Fitting a helical minibinder to an ArsR family regulator

This site asks a binder to cover greasy helical side chains while accommodating the arginines on either side of them. Burying nonpolar surface is generally favorable, but burying a charge without a partner is costly. The target is a DNA-binding transcriptional regulator of the ArsR family, from Pseudomonadota, and the binder has 92 residues. Every structure and binding verdict here comes from computation rather than experiment.

Target sequence: MSIQLIFEALASPVRRKILAYVAHHEMNAGDIAARFDMSKPSISQHLQLLEHAGLVASEKRGKYVYYRQVSDTLANSLTGFVQDICPIGAPLRRESAENARKAQEKDGGAASDQGSDINTPDQPPPNRG

Starting binder: SGAEKKALKKLRKEIRKNLKHAYGREFLQSYIKEGLQNILADMEANGEDLEPIKQILKNALAQIKKDLKQTKAEIAFLQGELAETEAEIAAA

Predicted complex (target, then binder):
């Protein structure tokens, strides 16, 4: 989905009226053209723009293509788009400083004790990770 | 201490990363808010009372305003955390 496509599609008063029309009734391009006193190719172009923006959906029924308004996804789609581009980060972990000190104390203690003490047969090395 | 300073610098890096994303989010949310406001204003200027699209746009605008408020609060929080962390690094 493209935000620019949505705003471009909705910038036209004609396309807003078409969208309102198909909100309650599934209609083909001929039906819509008859109501707007416009040519079928002109209406079809508007419907393509609305469909590319994800504001209408089409379904072939027999030899005709019918259009309907896509219900109730705009807020969710916009929120999803923002999250995909600029995700909310994980909560900060101030405890990371504490964990780093504990890890170094364990490593430093282990190296100091093990390196200087040959008398270790009954003493395991420091085992905390 | 050296270990403490290293851990604080790692936290600072995480805060900066979260701020970068939050600033980007604020920009996108503001762009979307303005776009929706412009469309709704054009509908009002043309006397359009088109449902359900008008209500769908209003609902989307309400949600983006809520999200933007939340992002601005996050930015303020992260800026405070960054300042505190910077001070802790300087004192260590």
């Amino acid at each position: 989905m493209s935000i620019q496509l949505i705003f471009e599609a909705l910038a036209s008063p004609v396309r807003r009226k078409i969208l309102a029309y198909v909100a309650h009734h599934e209609m083909n391009a001929g039906d819509i053209a008859a109501r707007f006193d416009m040519s079928k190719p002109s209406i079809s172009q508007h419907l393509q723009l609305l469909e590319h923006a994800g504001l209408v959906a089409s379904e072939k029924r027999g030899k005709y293509v019918y259009y309907r308004q896509v219900s109730d996804t705009l807020a969710n789609s916009l929120t999803g788009f923002v999250q995909d581009i600029c995700p909310i980060g994980a909560p900060l972990r101030r405890e990371s400083a504490e964990n780093a000190r504990k890890a170094q104390e364990k490593d430093g203690g282990a190296a100091s004790d093990q390196g200087s003490d040959i008398n270790t047969p009954d003493q395991p090395p420091p085992n905390r990770g | 201490s050296g270990a403490e300073k290293k851990a604080l610098k790692k936290l600072r890096k995480e805060i900066r990363k979260n701020l970068k994303h939050a600033y980007g989010r604020e920009f996108l949310q503001s762009y979307i808010k303005e776009g929706l406001q412009n469309i709704l204003a054009d509908m009002e200027a043309n006397g359009e009372d088109l449902e359900p699209i008008k209500q769908i746009l209003k609902n989307a605008l309400a949600q983006i305003k809520k999200d933007l408020k939340q992002t601005k609060a996050e930015i303020a929080f992260l800026q405070g955390e960054l300042a505190e962390t910077e001070a802790e690094i300087a004192a260590a």

At the start, the binder's two helices and connecting loop reach from target R16, across a nonpolar stretch that includes F7, L10 and V82, to L92 and R94. Each step edits the best binder so far, called the current lead, and is compared with it.

Q: Is the variant with I39->M and E84->P predicted to bind worse than the current lead?

A: Yes, it is worse. In helix 1, methionine meets the same target residues as isoleucine did, F7 and L10. In helix 2, binder E84 grazed target R94, while proline makes no lasting contact. Proline also disrupts helical hydrogen bonding, a plausible cause, though the edits are not tested separately.

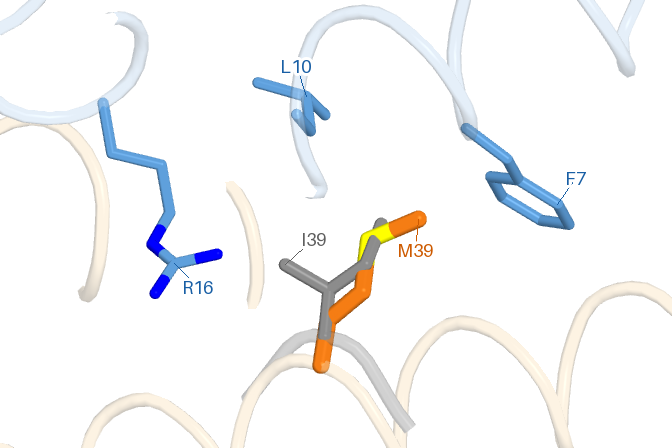
I39->M near target F7, L10 and R16, with the old side chain gray, the new one orange and the target's residues blue. In every panel, a dashed line is a polar contact in that particular model; the text goes by what most predictions agree on, which may be fewer bonds.

Q: Would G35->E with I53->V be expected to raise or lower binding?

A: Raise it, most likely. Binder G35 in helix 1 hardly reached target F7, whereas glutamate rests against the ring. In helix 2, the smaller valine keeps isoleucine's contact with target L19 and adds R16 and A20. Binder L36 also gains target L78, and binder E4 forms a salt bridge with target R101. Either edit could be responsible, and both enter the current lead.

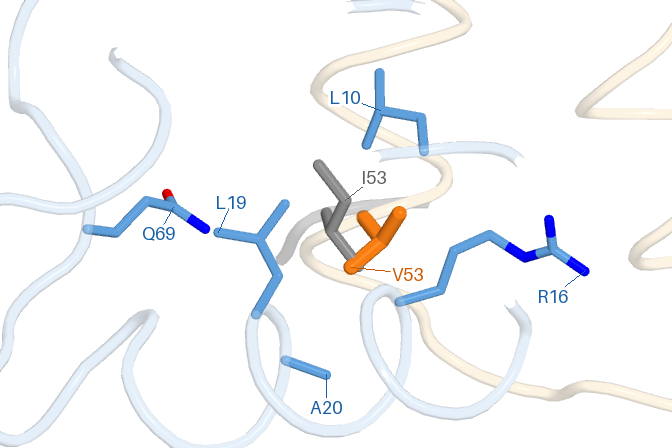
I53->V among target L10, R16, L19 and A20.

Q: Would you expect V53->A with I56->Y to help the binder engage the target?

A: No, predicted engagement seems unaffected. Alanine at 53 keeps target A20 but gives up R16 and L19. One turn along helix 2, tyrosine retains isoleucine's contacts with target Q69 and L74 and adds L55. A loss and a gain may be cancelling. Neither edit is kept.

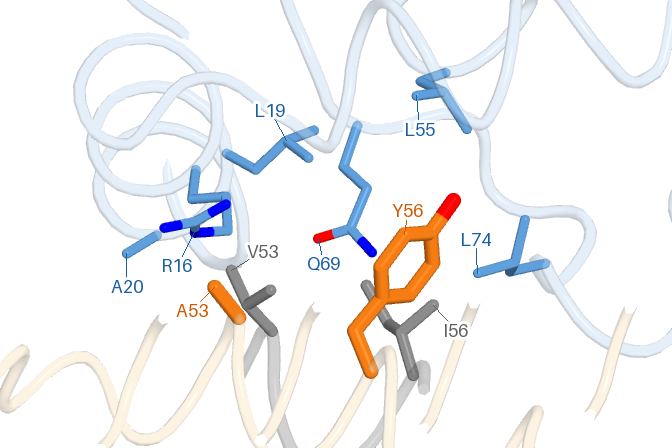
V53->A and I56->Y near target R16, L19, A20, L55, Q69 and L74.

Q: Would the variant with I39->V and E48->D be preferred over the current lead?

A: No, the current lead is predicted to bind better. Valine at 39 holds target L10 but loses F7. In the binder's loop, aspartate preserves the salt bridge to target R16 but loses glutamate's contact with P13. Binder V53 also slips off R16. Both edits shorten a side chain, and this step cannot divide the blame.

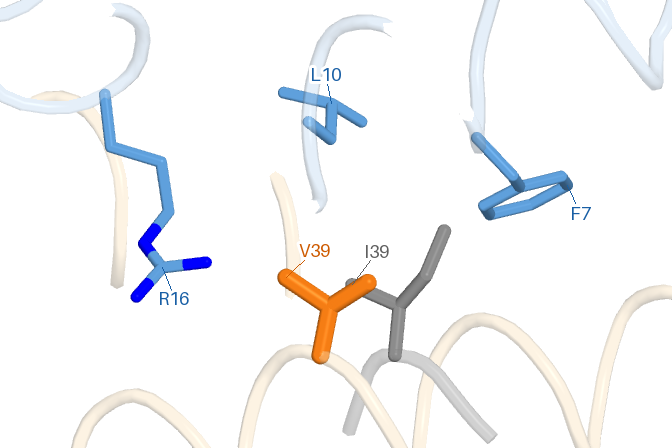
I39->V beside target F7, L10 and R16.

Q: Is the L78->I variant predicted to be a worse binder?

A: No, it is about equivalent. Binder L78 in helix 2 leans on target L92, and isoleucine, which branches nearer the backbone, does not maintain that contact. The salt bridge from binder E4 to target R101 also disappears, so neither interaction seems essential. Leucine stays.

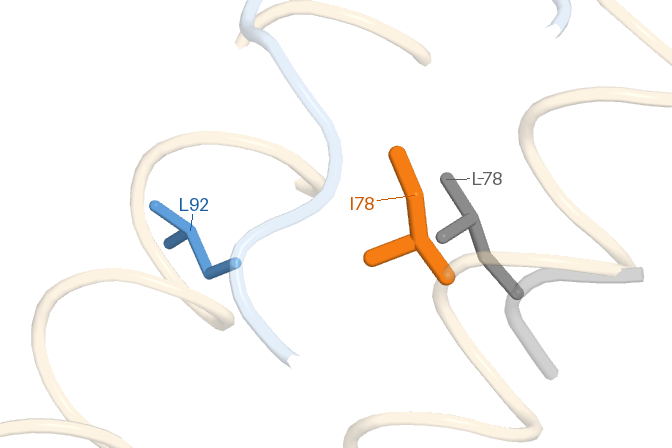
L78->I opposite target L92.

Q: Would Q29->Y be expected to raise or lower binding?

A: Raise it, most likely. Both side chains lie against target V82 from helix 1, but an aromatic ring offers a broader nonpolar face, which may cover the valine better. The hydrogen bond from binder D67 to target T79, seen in the starting design, also returns. This single edit joins the current lead.

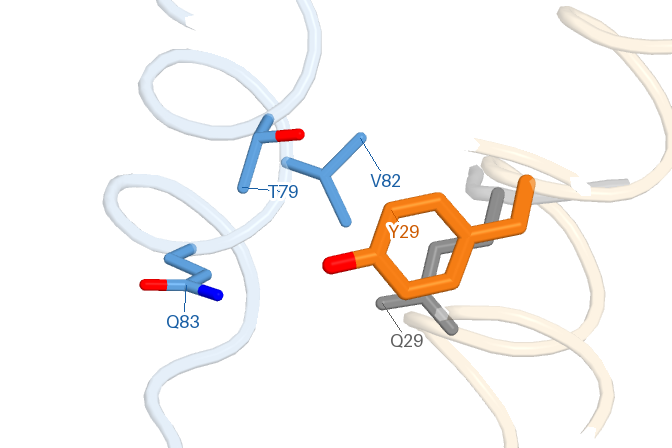
Q29->Y near target T79, V82 and Q83.

Q: Would you expect P52->A with F77->A to help engagement?

A: No, it looks unchanged in the prediction. Early in helix 2, binder P52 sits against target A23, while alanine only brushes A23 and H24. Further along, binder F77 meets I118 and T120 in the target's tail, and alanine loses both. These contacts appear to contribute little. The edits are dropped.

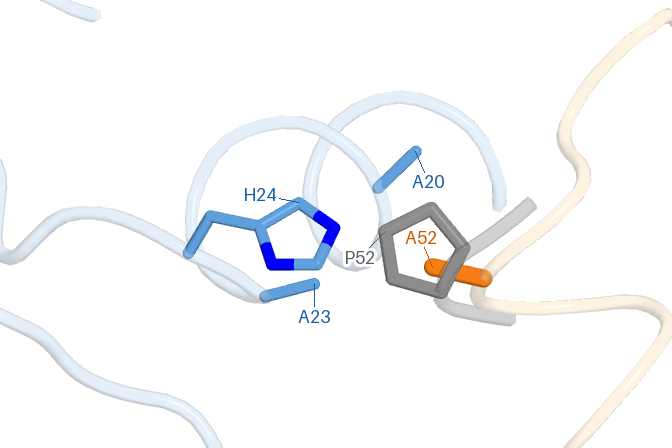
P52->A near target A20, A23 and H24.

Q: Would the variant with A3->V and E48->D be preferred for engaging the target?

A: No, the current lead should bind better. At the start of helix 1, alanine and valine alike only skim target A100 and Q104. Aspartate at 48 again keeps the R16 salt bridge and loses target P13. Since E48->D appears in two losing pairs, glutamate's extra reach probably matters, although the edit is never tested alone.

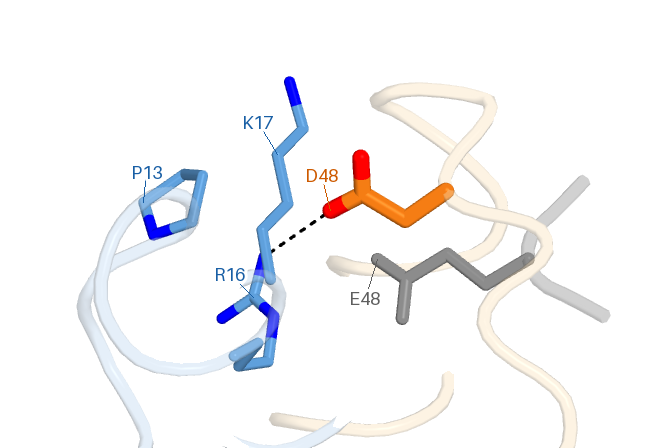
E48->D beside target P13, R16 and K17.

Q: Is the E14->I variant predicted to bind worse?

A: No, it comes out about equal. Binder E14 in helix 1 lies along target L92, which isoleucine scarcely reaches, and binder A7 and L8 lose target A97. A greasier side chain brings no evident benefit here, perhaps because it makes less contact. Glutamate stays.

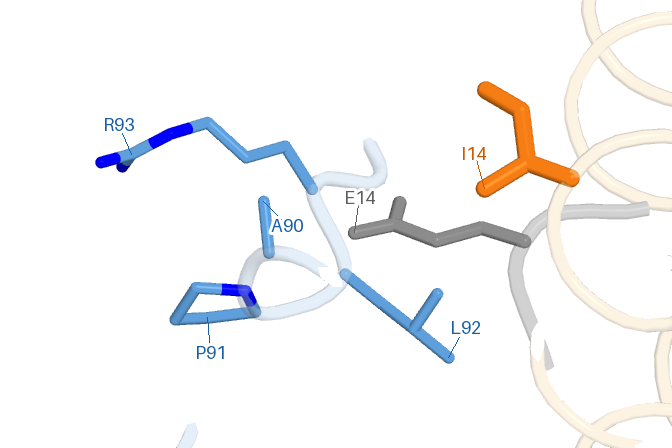
E14->I near target A90, P91, L92 and R93.

Q: Would Y31->I be expected to raise or lower binding?

A: Neither; it would likely leave binding unchanged. Binder Y31 in helix 1 covers target I3 and F7, and isoleucine has no persistent contact with the target. The contacts do not explain why this loss is tolerated. The current lead keeps tyrosine.

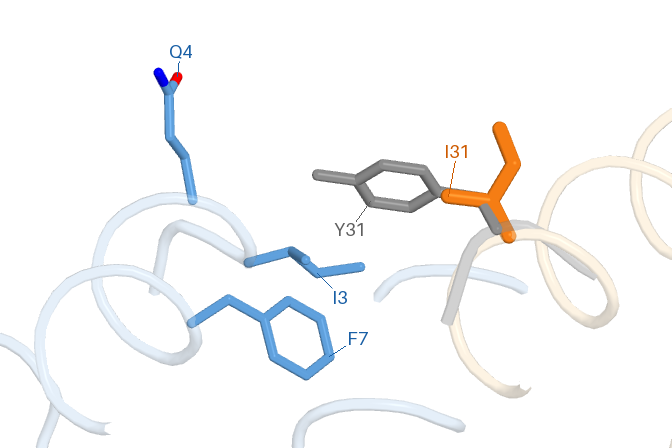
Y31->I near target I3, Q4 and F7.

Q: Would you expect V53->M with F77->A to help engagement?

A: No, it should hinder engagement. Methionine at 53 keeps target R16 and L19 but trades A20 for L74, and alanine at 77 leaves the target's tail and only grazes R94. The binder settles differently, with its H21 losing target C86. F77->A was tolerated in an earlier pair, so the likelier cause is a long methionine crowding the space valine fits. Both edits are discarded.

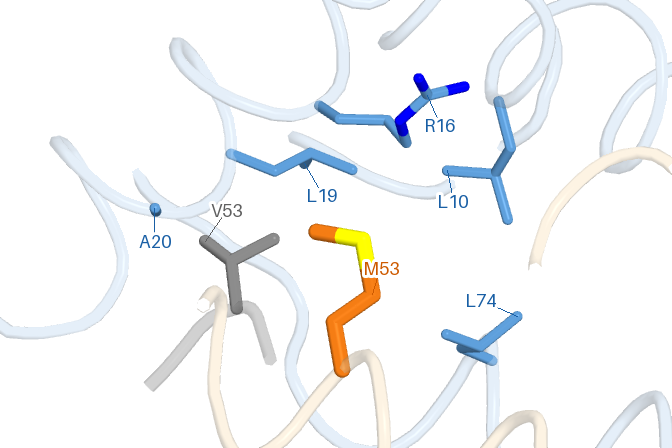
V53->M among target L10, R16, L19, A20 and L74.

Q: Would the variant with H21->Q and E48->K be preferred over the current lead?

A: No, the current lead has the better predicted binding. Glutamine in helix 1 preserves histidine's contacts with target C86 and P87. Lysine at 48 loses both target P13 and the R16 salt bridge, and neighboring binder L50 comes away from target R16 and A20. Placing a positive charge near arginine is the more plausible culprit.

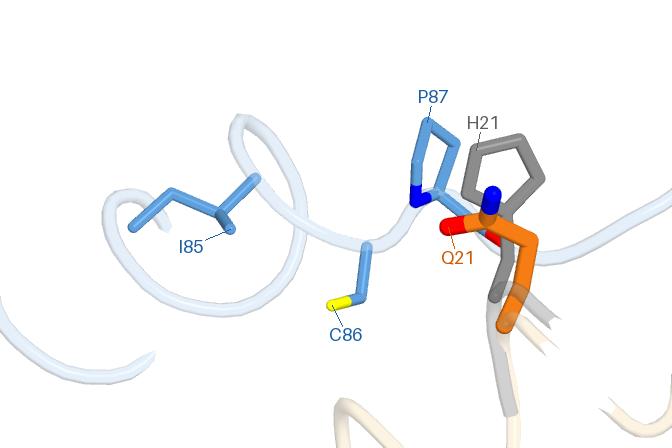
H21->Q near target I85, C86 and P87.

Q: Is the A60->F variant predicted to bind worse?

A: Yes, far worse. Binder A60 in helix 2 nestles against target L74 and A75. Phenylalanine instead meets target I3, L78 and V82, and the binder moves, with the start of helix 1 losing target A97 and R101. The ring probably cannot fit where the methyl group sat, and its new contacts do not compensate. Alanine stays.

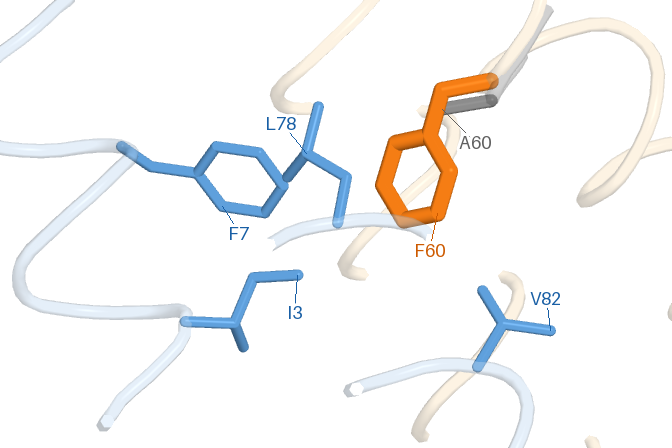
A60->F near target I3, F7, L78 and V82, with the old binder laid onto the new pose.

Q: Would A7->Y with D67->N be expected to raise or lower binding?

A: Neither; binding would probably stay about the same. In helix 1, tyrosine extends alanine's contact with target A97 to E95 and A100 and hydrogen bonds to the E95 backbone. In helix 2, asparagine keeps aspartate's hydrogen bond to target T79, which needs no charge. Losses elsewhere, including binder L36 leaving target L78, may offset the gains. Neither edit is kept.

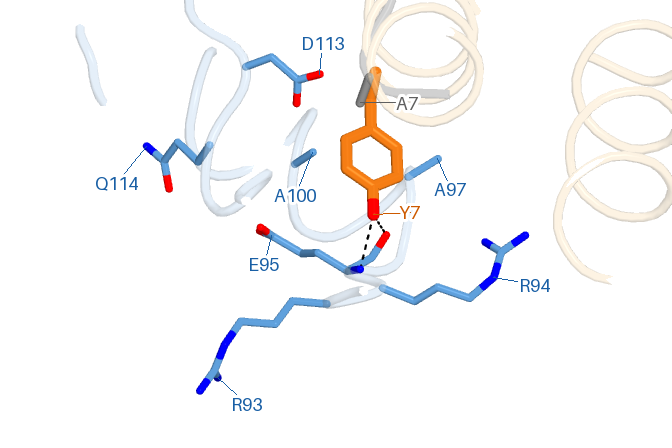
A7->Y near target E95, A97 and A100, with the old binder laid onto the new pose.

Q: Would you expect I39->V with I56->A to help engagement?

A: Yes, it should help. Valine at 39 again keeps target L10 and loses F7. Alanine at 56 gives up target Q69 and only brushes L74. These lost contacts do not explain the gain, though smaller side chains might let the helices seat more comfortably. The result also suggests that I39->V was not the main problem when paired with E48->D. Both edits enter the current lead.

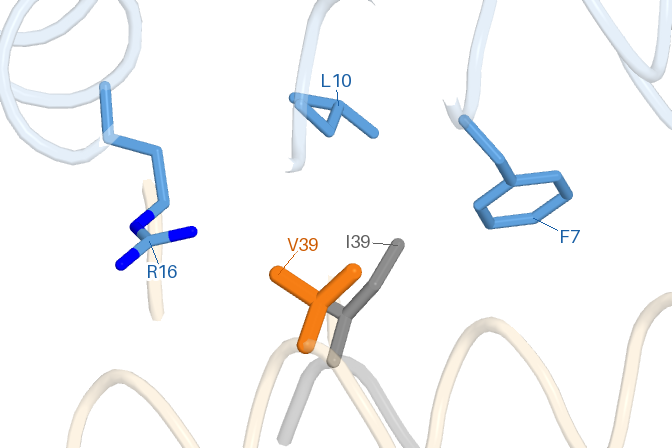
I39->V next to target F7, L10 and R16.

Q: Would the variant with A7->R and Y29->S be preferred for engaging the target?

A: No, the current lead is expected to bind better. Alanine at 7 now only skims target E95, and arginine merely skims E95 and A100. Serine at 29 hardly reaches target V82, which tyrosine covered, and binder Q63 loses target A75. Uncovering V82 is the likely cost, consistent with the earlier gain from Q29->Y, though arginine may contribute.

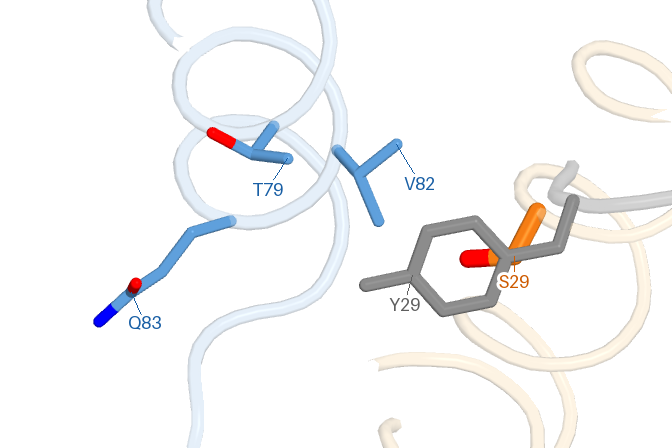
Y29->S near target T79, V82 and Q83.

The best design overall carries Q29->Y, G35->E, I39->V, I53->V and I56->A. It is predicted to bind far better than the starting binder, and its modelled interface is confident.

Final binder: SGAEKKALKKLRKEIRKNLKHAYGREFLYSYIKEELQNVLADMEANGEDLEPVKQALKNALAQIKKDLKQTKAEIAFLQGELAETEAEIAAA

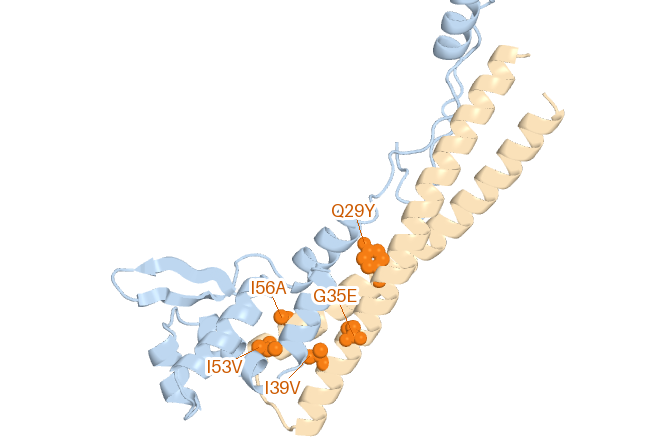
The whole final complex, with the target pale blue, the binder pale orange and the side chains that differ from the start as orange spheres.

The predictions favor a nonpolar center with acidic partners for the flanking arginines. Binder I32, L36 and V39 cover target I3, F7, L10 and L78, while binder L11 and I15 meet target L92 and binder R25 hydrogen bonds to the backbone of target C86 and P87. Binder D42 and E48 pair with target R16, and binder E81, E84 and E88 with target R94. Many of these positions were never varied, so their support is structural only.

Among the edited binder positions, the clearest predicted preferences are tyrosine at 29, over target V82, and a small residue at 60, against target L74 and A75. Paired edits also favor glutamate at 35 and 48, valine at 39 and 53, and alanine at 56. Positions 14, 31, 52 and 78 tolerate the substitutions tried. The predictions argue most strongly against a bulky ring at 60 and, less certainly, against a shorter or positive side chain at 48, serine at 29, methionine at 53 and proline at 84.